Side-chain replacements in a nanobody against a MoaD/ThiS family protein

The site on this MoaD/ThiS family protein from Eubacteriales poses a mixed chemical problem. Aliphatic and aromatic side chains lie among lysines, glutamates and amides on a surface built from strand, loop and helix, so a binder must cover nonpolar groups without stranding polar ones. All structures and changes in binding described here are computed, and none is confirmed by measurement.

Target sequence: MALIRFLAPFNKITKVDSLQLDVKSIREMAGELVNIFGKEMDVILNKEGELSPGIVILVNRRNAHTLKGADTVLQEDSEVIIVPYIYGG

Starting nanobody (VHH) sequence: QVQLQESGGGLVQAGGSLRLSCAASGTESSIFTMGWYRQAPGKERELVASIYSDGITRYADSVKGRFTISRDNAKNTVYLQMNSLKPEDTAVYYCAVMRELTDRGGVHRFYWGQGTQVTVSS

In silico complex, binder last:
Amino acid sequence: MALIRFLAPFNKITKVDSLQLDVKSIREMAGELVNIFGKEMDVILNKEGELSPGIVILVNRRNAHTLKGADTVLQEDSEVIIVPYIYGG
Amino acid sequence: QVQLQESGGGLVQAGGSLRLSCAASGTESSIFTMGWYRQAPGKERELVASIYSDGITRYADSVKGRFTISRDNAKNTVYLQMNSLKPEDTAVYYCAVMRELTDRGGVHRFYWGQGTQVTVSS
């Protein structure tokens, strides 16, 4: 099972900081999170089903955009961190 | 492992009511969230209602005012009172539970039930 960690503001939607799920890709994880938590989590993938540029997904501390994006494979001990893209001032 | 036992589904005429229940067993830890989801043929599974251990509830817009979720923490049982049922409420309804793992504090795991059919006829 992959271990999924939610940073603010996502942990306010999920009301938990960490969740284990039996998912094999970022795409599958994104779908399951919408199933579990509803439309507020419908921000991980864009309309084309690709990883949204407004979110940083770290898989074992590597940015999923540098891997296979939404098709990045998750293994049993994978750690996934979901972080909003926060730049600006 | 958590085991979920759903009951209360069936066939009902439009405008009628059903009450779903789901008992969770096989856990020594607190259950953080209990909820109901549904999936109609050819459609994606969607949240219907959820209730957190602190009593906060969430509802899908399509069921607000018609459905009421509640839980009995002593029995680890969640209920869904479904009133004013419509044909579009026809679906398999799944109980779901999120619990904290006893050996990894702060880590949660999500469990699905097997589902119970609700059919609303015109």

Numbering runs sequentially along each chain rather than by an antibody scheme, and residues belong to the binder unless marked as the target's. At the start, CDR3 pairs its backbone with target S18 and Q20, CDR1 and CDR2 meet target K15, and the framework touches the helix bearing target I36. Each design is made from, and compared with, the best so far, called the parent sequence.

(1) L101→E in CDR3 is predicted to weaken the interaction greatly. Leucine only grazes target Q20, and glutamate does the same. V107 gains contact with target S18, while framework W112 loses its hydrogen bond to target E32. These small shifts do not explain so large a loss, although an unpaired charge near the interface may be costly. L101 is retained.

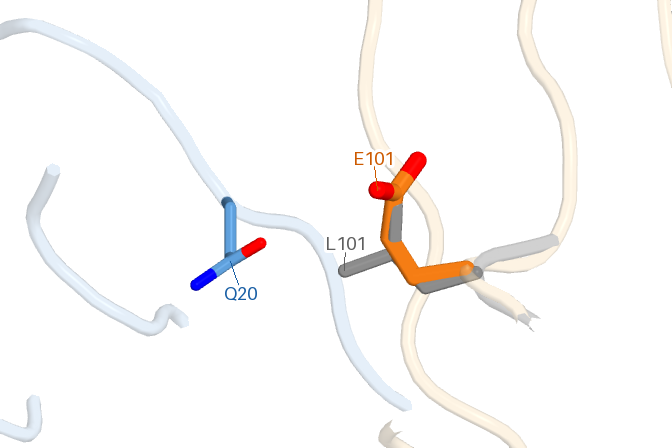
L101→E beside target Q20, with the old side chain in gray, the new one in orange and target residues in blue. The close-ups each come from a single predicted structure, whose polar contacts are dashed; the discussion ignores those that don't recur across predictions.

(2) After I56→D in CDR2, modelled binding moves neither up nor down. Isoleucine has no stable contact, whereas aspartate lies against target K15 and forms a salt bridge, as D54 now does too. R58 gains a hydrogen bond to the backbone of target I13 but brings its positive charge near that lysine. F32 leaves target V16, and the W112 hydrogen bond is lost. Gains and losses may cancel, and the parent sequence stands.

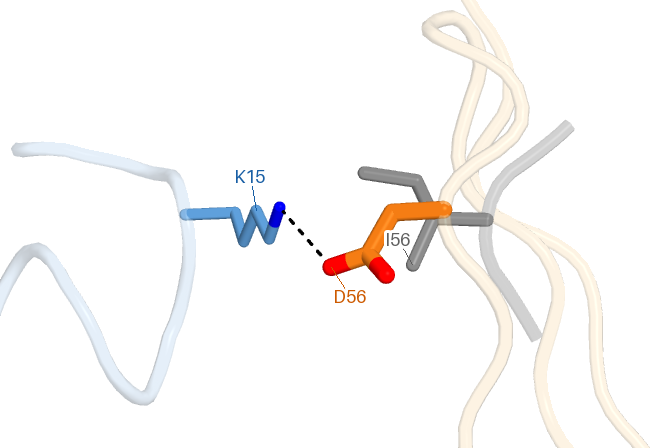
I56→D with target K15.

(3) Introducing F110→L in CDR3 is expected to leave binding about as it is. Both side chains rest on target I36, which suggests that this contact does not need an aromatic ring. R58 again reaches the backbone of target I13 and W112 again loses its hydrogen bond. The replacement is not kept.

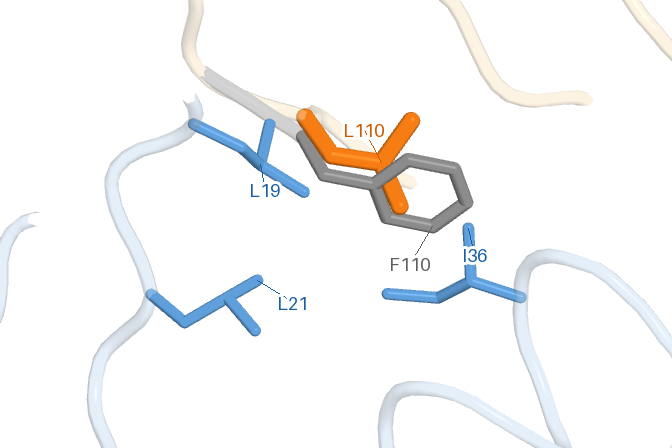
F110→L with target L19, L21 and I36.

(4) For F32→R/R58→S/R109→K, the predicted outcome is a loss of affinity. In CDR1, R32 trades packing on target K15 and V16 for a hydrogen bond to the lysine's backbone. In CDR2, S58 gives up the salt bridge to target E40. In CDR3, K109 still touches target M1 but lacks the hydrogen bond to target Q20. Any of these losses could contribute, and the set is discarded.

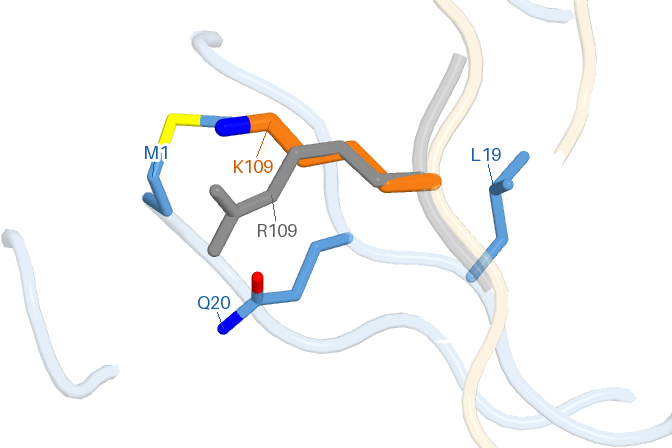
R109→K with target M1, L19 and Q20.

(5) I56→D/F110→V is predicted to strengthen the interaction. D56 again forms a salt bridge with target K15, with the like charge of R58 nearby, and the smaller valine preserves the packing on target I36. The W112 hydrogen bond disappears here too, so it seems dispensable. Because I56→D alone is neutral, the gain presumably needs the valine, either by itself or together with the aspartate. Both enter the parent sequence.

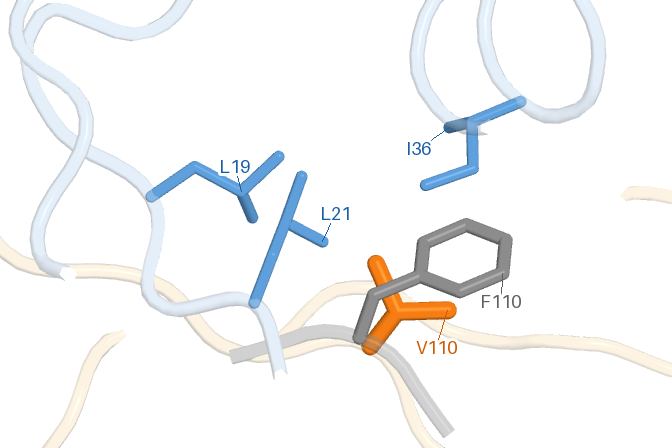
F110→V with target L19, L21 and I36.

(6) With R104→T/H108→V in CDR3, computed binding stays level. T104 drops marginal contacts with target L3 and Q20. V108 keeps the packing on target V16 and the backbone pairing with target S18 and Q20, but lacks histidine's additional hydrogen bond to the backbone of target S18. It reaches target L19 while M98 withdraws from target V16 and L19, so packing appears merely redistributed. Neither replacement is kept.

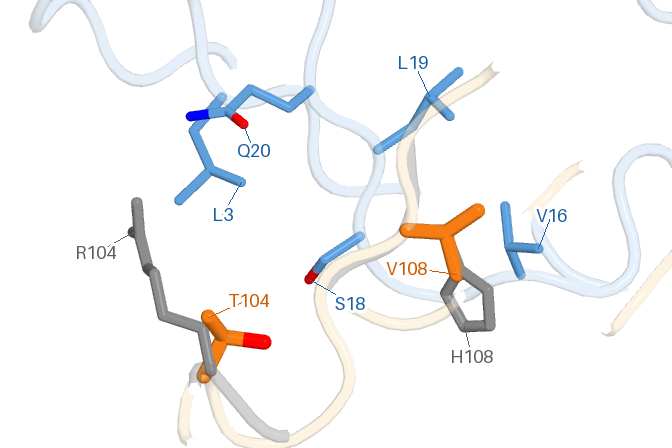
H108→V and R104→T with target L3, V16, S18, L19 and Q20.

(7) Introducing V110→D is expected to lower binding sharply. Valine sits against target I36, but with aspartate the complex cannot be modelled reliably, so no new contacts can be assigned. Phenylalanine, leucine and valine are all accommodated here, and the likely penalty is that of stripping water from a carboxylate beside a hydrocarbon surface. V110 stays.

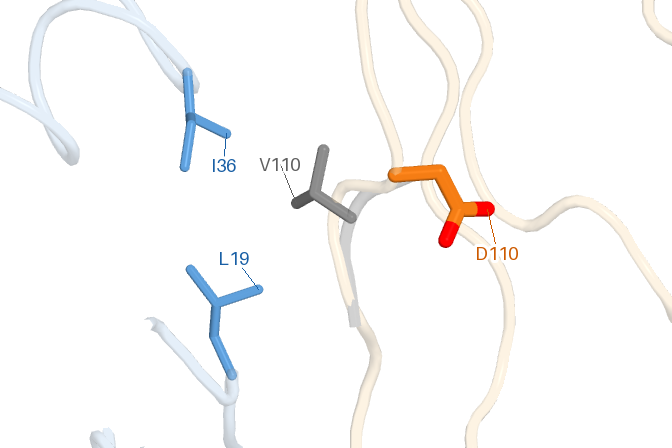
V110→D with target L19 and I36.

(8) For T57→I/R99→K/H108→Y, the prediction is a gain of affinity. Position 57 in CDR2 and position 99 in CDR3 make no lasting target contact before or after. Y108 retains the packing on target V16 and the backbone pairing, without histidine's extra hydrogen bond. A larger ring may cover the valine better, but the contacts do not establish this, and no replacement can take sole credit. All three are carried forward.

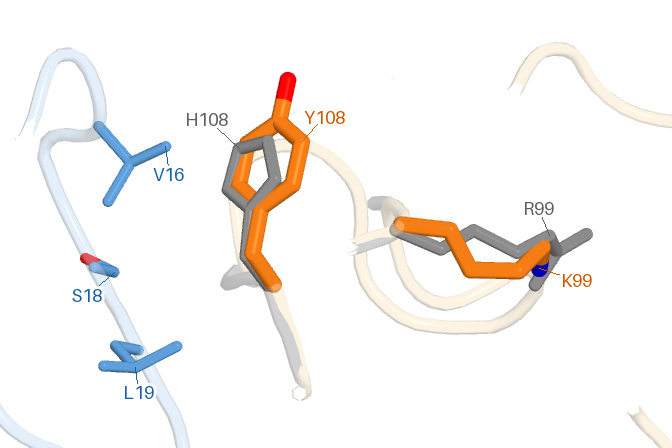
H108→Y and R99→K with target V16, S18 and L19.

(9) D54→E/D56→T/R58→Y in CDR2 weakens the modelled interaction severely. In the parent sequence, both aspartates form salt bridges with target K15, and R58 donates a hydrogen bond to the backbone of target I13. None of the new side chains holds a contact, even though E54 keeps its charge. Framework R45 also loses a salt bridge to target E32. The collapse of this polar network plausibly outweighs removing the like charge near the lysine, and the set is dropped.

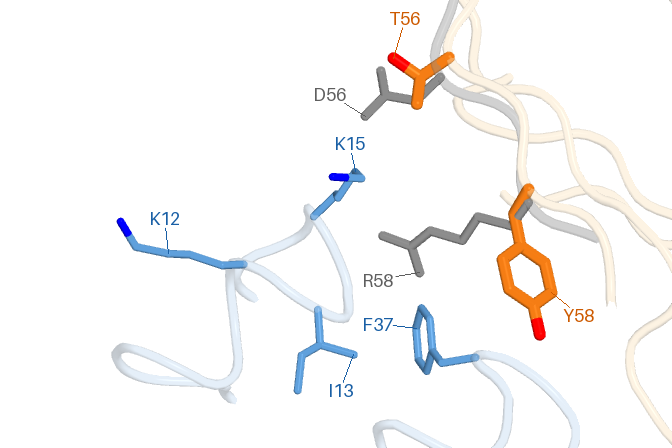
R58→Y and D56→T with target K12, I13, K15 and F37.

(10) After F32→E in CDR1, predicted binding moves upward. Glutamate lies against target K15 and V16, as phenylalanine does, and R45 gains a hydrogen bond through the backbone with target N35. A further negative charge near the lysine may help, consistent with arginine at this position appearing in the less favorable design 4. No salt bridge is seen from the glutamate, however, so that explanation is tentative. E32 joins the parent sequence.

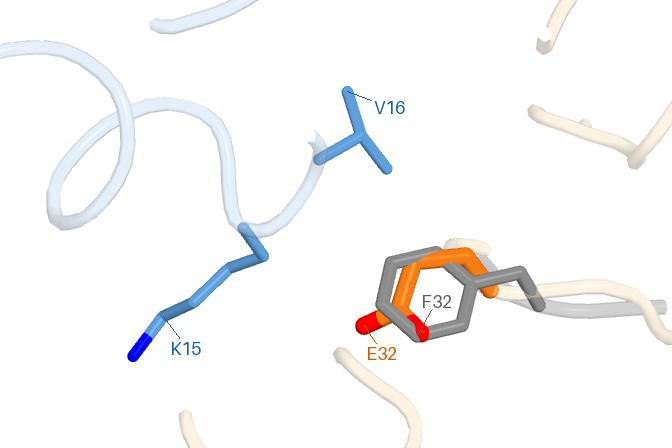
F32→E with target K15 and V16.

(11) Introducing Y52→W/Y108→N is expected to reduce binding greatly. W52 in CDR2 still rests on target K15, but binder E32 no longer does. N108 preserves the contact with target V16 and the backbone pairing, and adds a hydrogen bond to the backbone of target S18. The bulky indole may crowd the lysine, or the small amide may cover the valine poorly; the two effects cannot be separated. Both tyrosines stay.

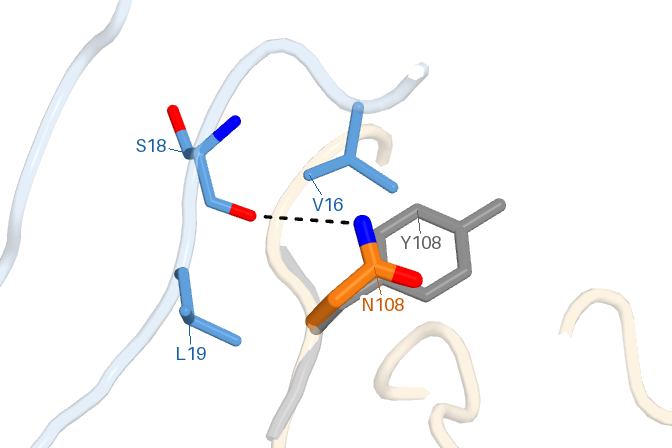
Y108→N with target V16, S18 and L19.

(12) For E28→T/V107→I, no appreciable change in affinity is predicted. Position 28 in CDR1 stays clear of the target. In CDR3, isoleucine meets target L3 and Q20 just as valine does, so its extra carbon appears to add little. The parent sequence is unchanged.

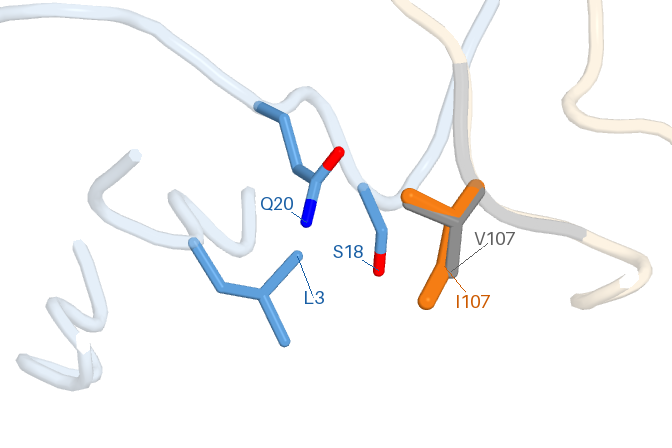
V107→I with target L3, S18 and Q20.

(13) V107→L/Y108→Q is predicted to weaken the interaction markedly. L107 extends its contacts to target S18 and L19, and Q108 adds target L19 while keeping the backbone pairing. Yet binder E32 loses target K15 and V16, and R45 loses its backbone hydrogen bond to target N35. Leucine lacks the β-branching that suits a strand, and glutamine again puts an amide against target V16. Either could unsettle the wider interface, and neither is kept.

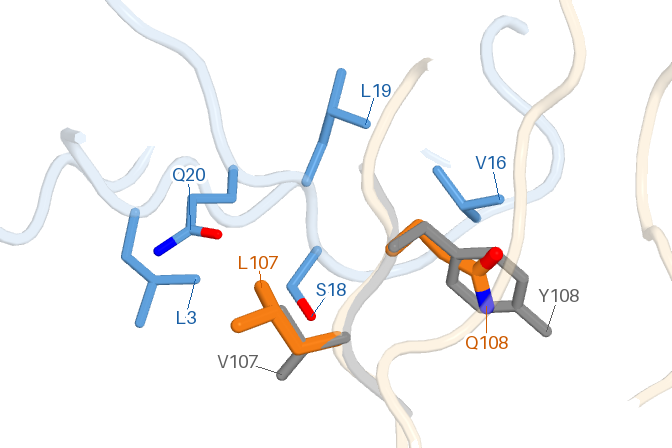
Y108→Q and V107→L with target L3, V16, S18, L19 and Q20.

(14) With R104→M, modelled binding neither rises nor falls. Both side chains only brush target Q20, and V107 picks up target S18. The positive charge at this peripheral position seems to matter little. R104 remains.

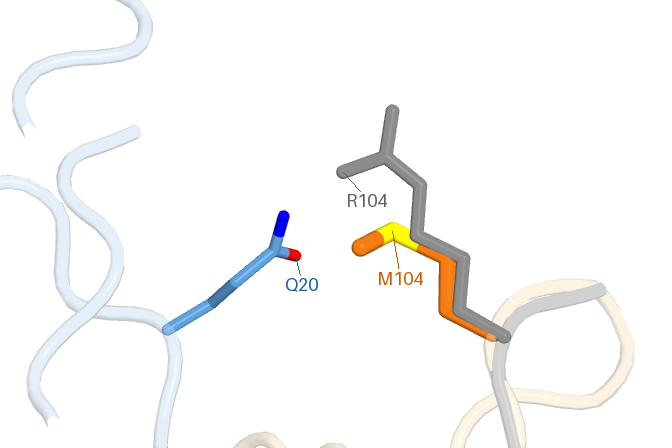
R104→M with target Q20.

(15) Introducing M34→R/R104→M is expected to leave binding intact. Position 34 in CDR1 has no persistent target contact with either side chain, and M104 again skims target Q20. V107 gains target S18, while R45 loses its backbone hydrogen bond to target N35, evidently at little net cost. The pair is not adopted.

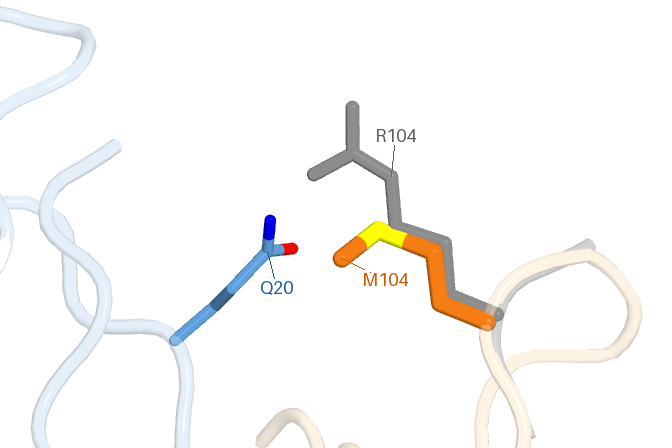
R104→M with target Q20.

(16) For G105→P/V107→I in CDR3, the computed affinity is essentially unchanged. Neither glycine nor proline engages the target, and I107 repeats valine's contacts with target L3 and Q20. The loop seems to tolerate a stiffer residue without benefiting from it. The parent sequence stands.

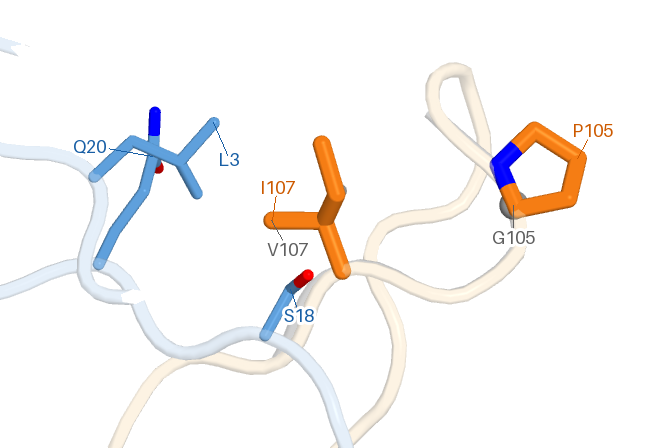
V107→I and G105→P with target L3, S18 and Q20.

(17) L101→I/R104→M/V107→I leaves the predicted interaction about the same. I101 settles more fully against target Q20 than leucine does, M104 drifts out of contact, and I107 adds target S18. Extra nonpolar contact with these polar residues apparently earns little, and the set is not kept.

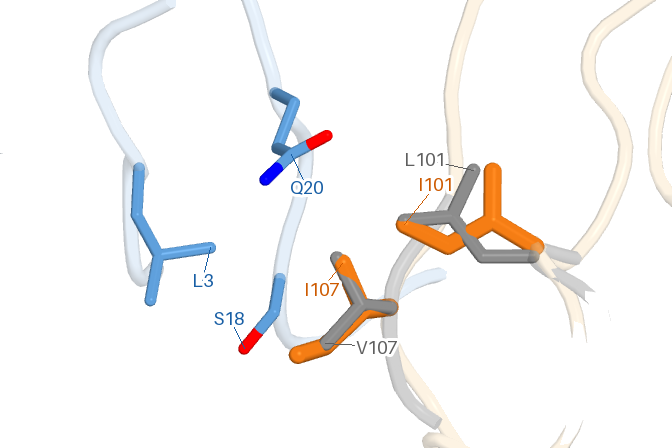
V107→I and L101→I with target L3, S18 and Q20.

The best sequence overall is design 10, which carries F32→E/I56→D/T57→I/R99→K/H108→Y/F110→V. It is predicted to bind far better than the starting nanobody, and its interface is modelled with confidence.

Final sequence: QVQLQESGGGLVQAGGSLRLSCAASGTESSIETMGWYRQAPGKERELVASIYSDGDIRYADSVKGRFTISRDNAKNTVYLQMNSLKPEDTAVYYCAVMKELTDRGGVYRVYWGQGTQVTVSS

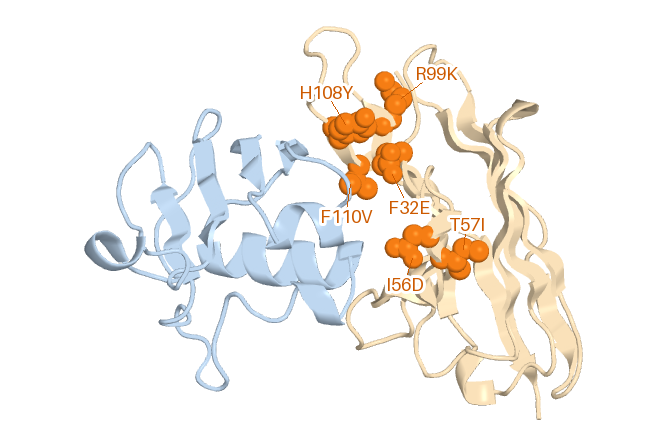
The final complex, with the target in pale blue, the binder in pale orange and side chains that differ from the start as orange spheres.

Around target K15, the predictions favor an acidic surround: D54 and D56 form salt bridges, E32 and Y52 pack against the lysine, and R58 holds the backbone of target I13. Along the target strand, they favor CDR3 backbone pairing with target S18 and Q20, with valine or isoleucine at 107 and R109 hydrogen-bonded to target Q20. Tyrosine at 108 belongs to the best combination, although histidine and valine are also accommodated.

The target's nonpolar patch calls for hydrophobic partners, with M98 on target V16, L19 and F37, and a residue such as valine at 110 on target I36. The framework completes the modelled interface, with Y37 on target I36, R45 on target E32 and N35, and D61 paired with target K39.

The predictions argue against a carboxylate at 101 or 110 and against dismantling the CDR2 polar network. Amides at 108, tryptophan at 52 and leucine at 107 also warrant caution, though they are tested only in combination. The replacements tried at 28, 34, 104 and 105 offer no predicted benefit.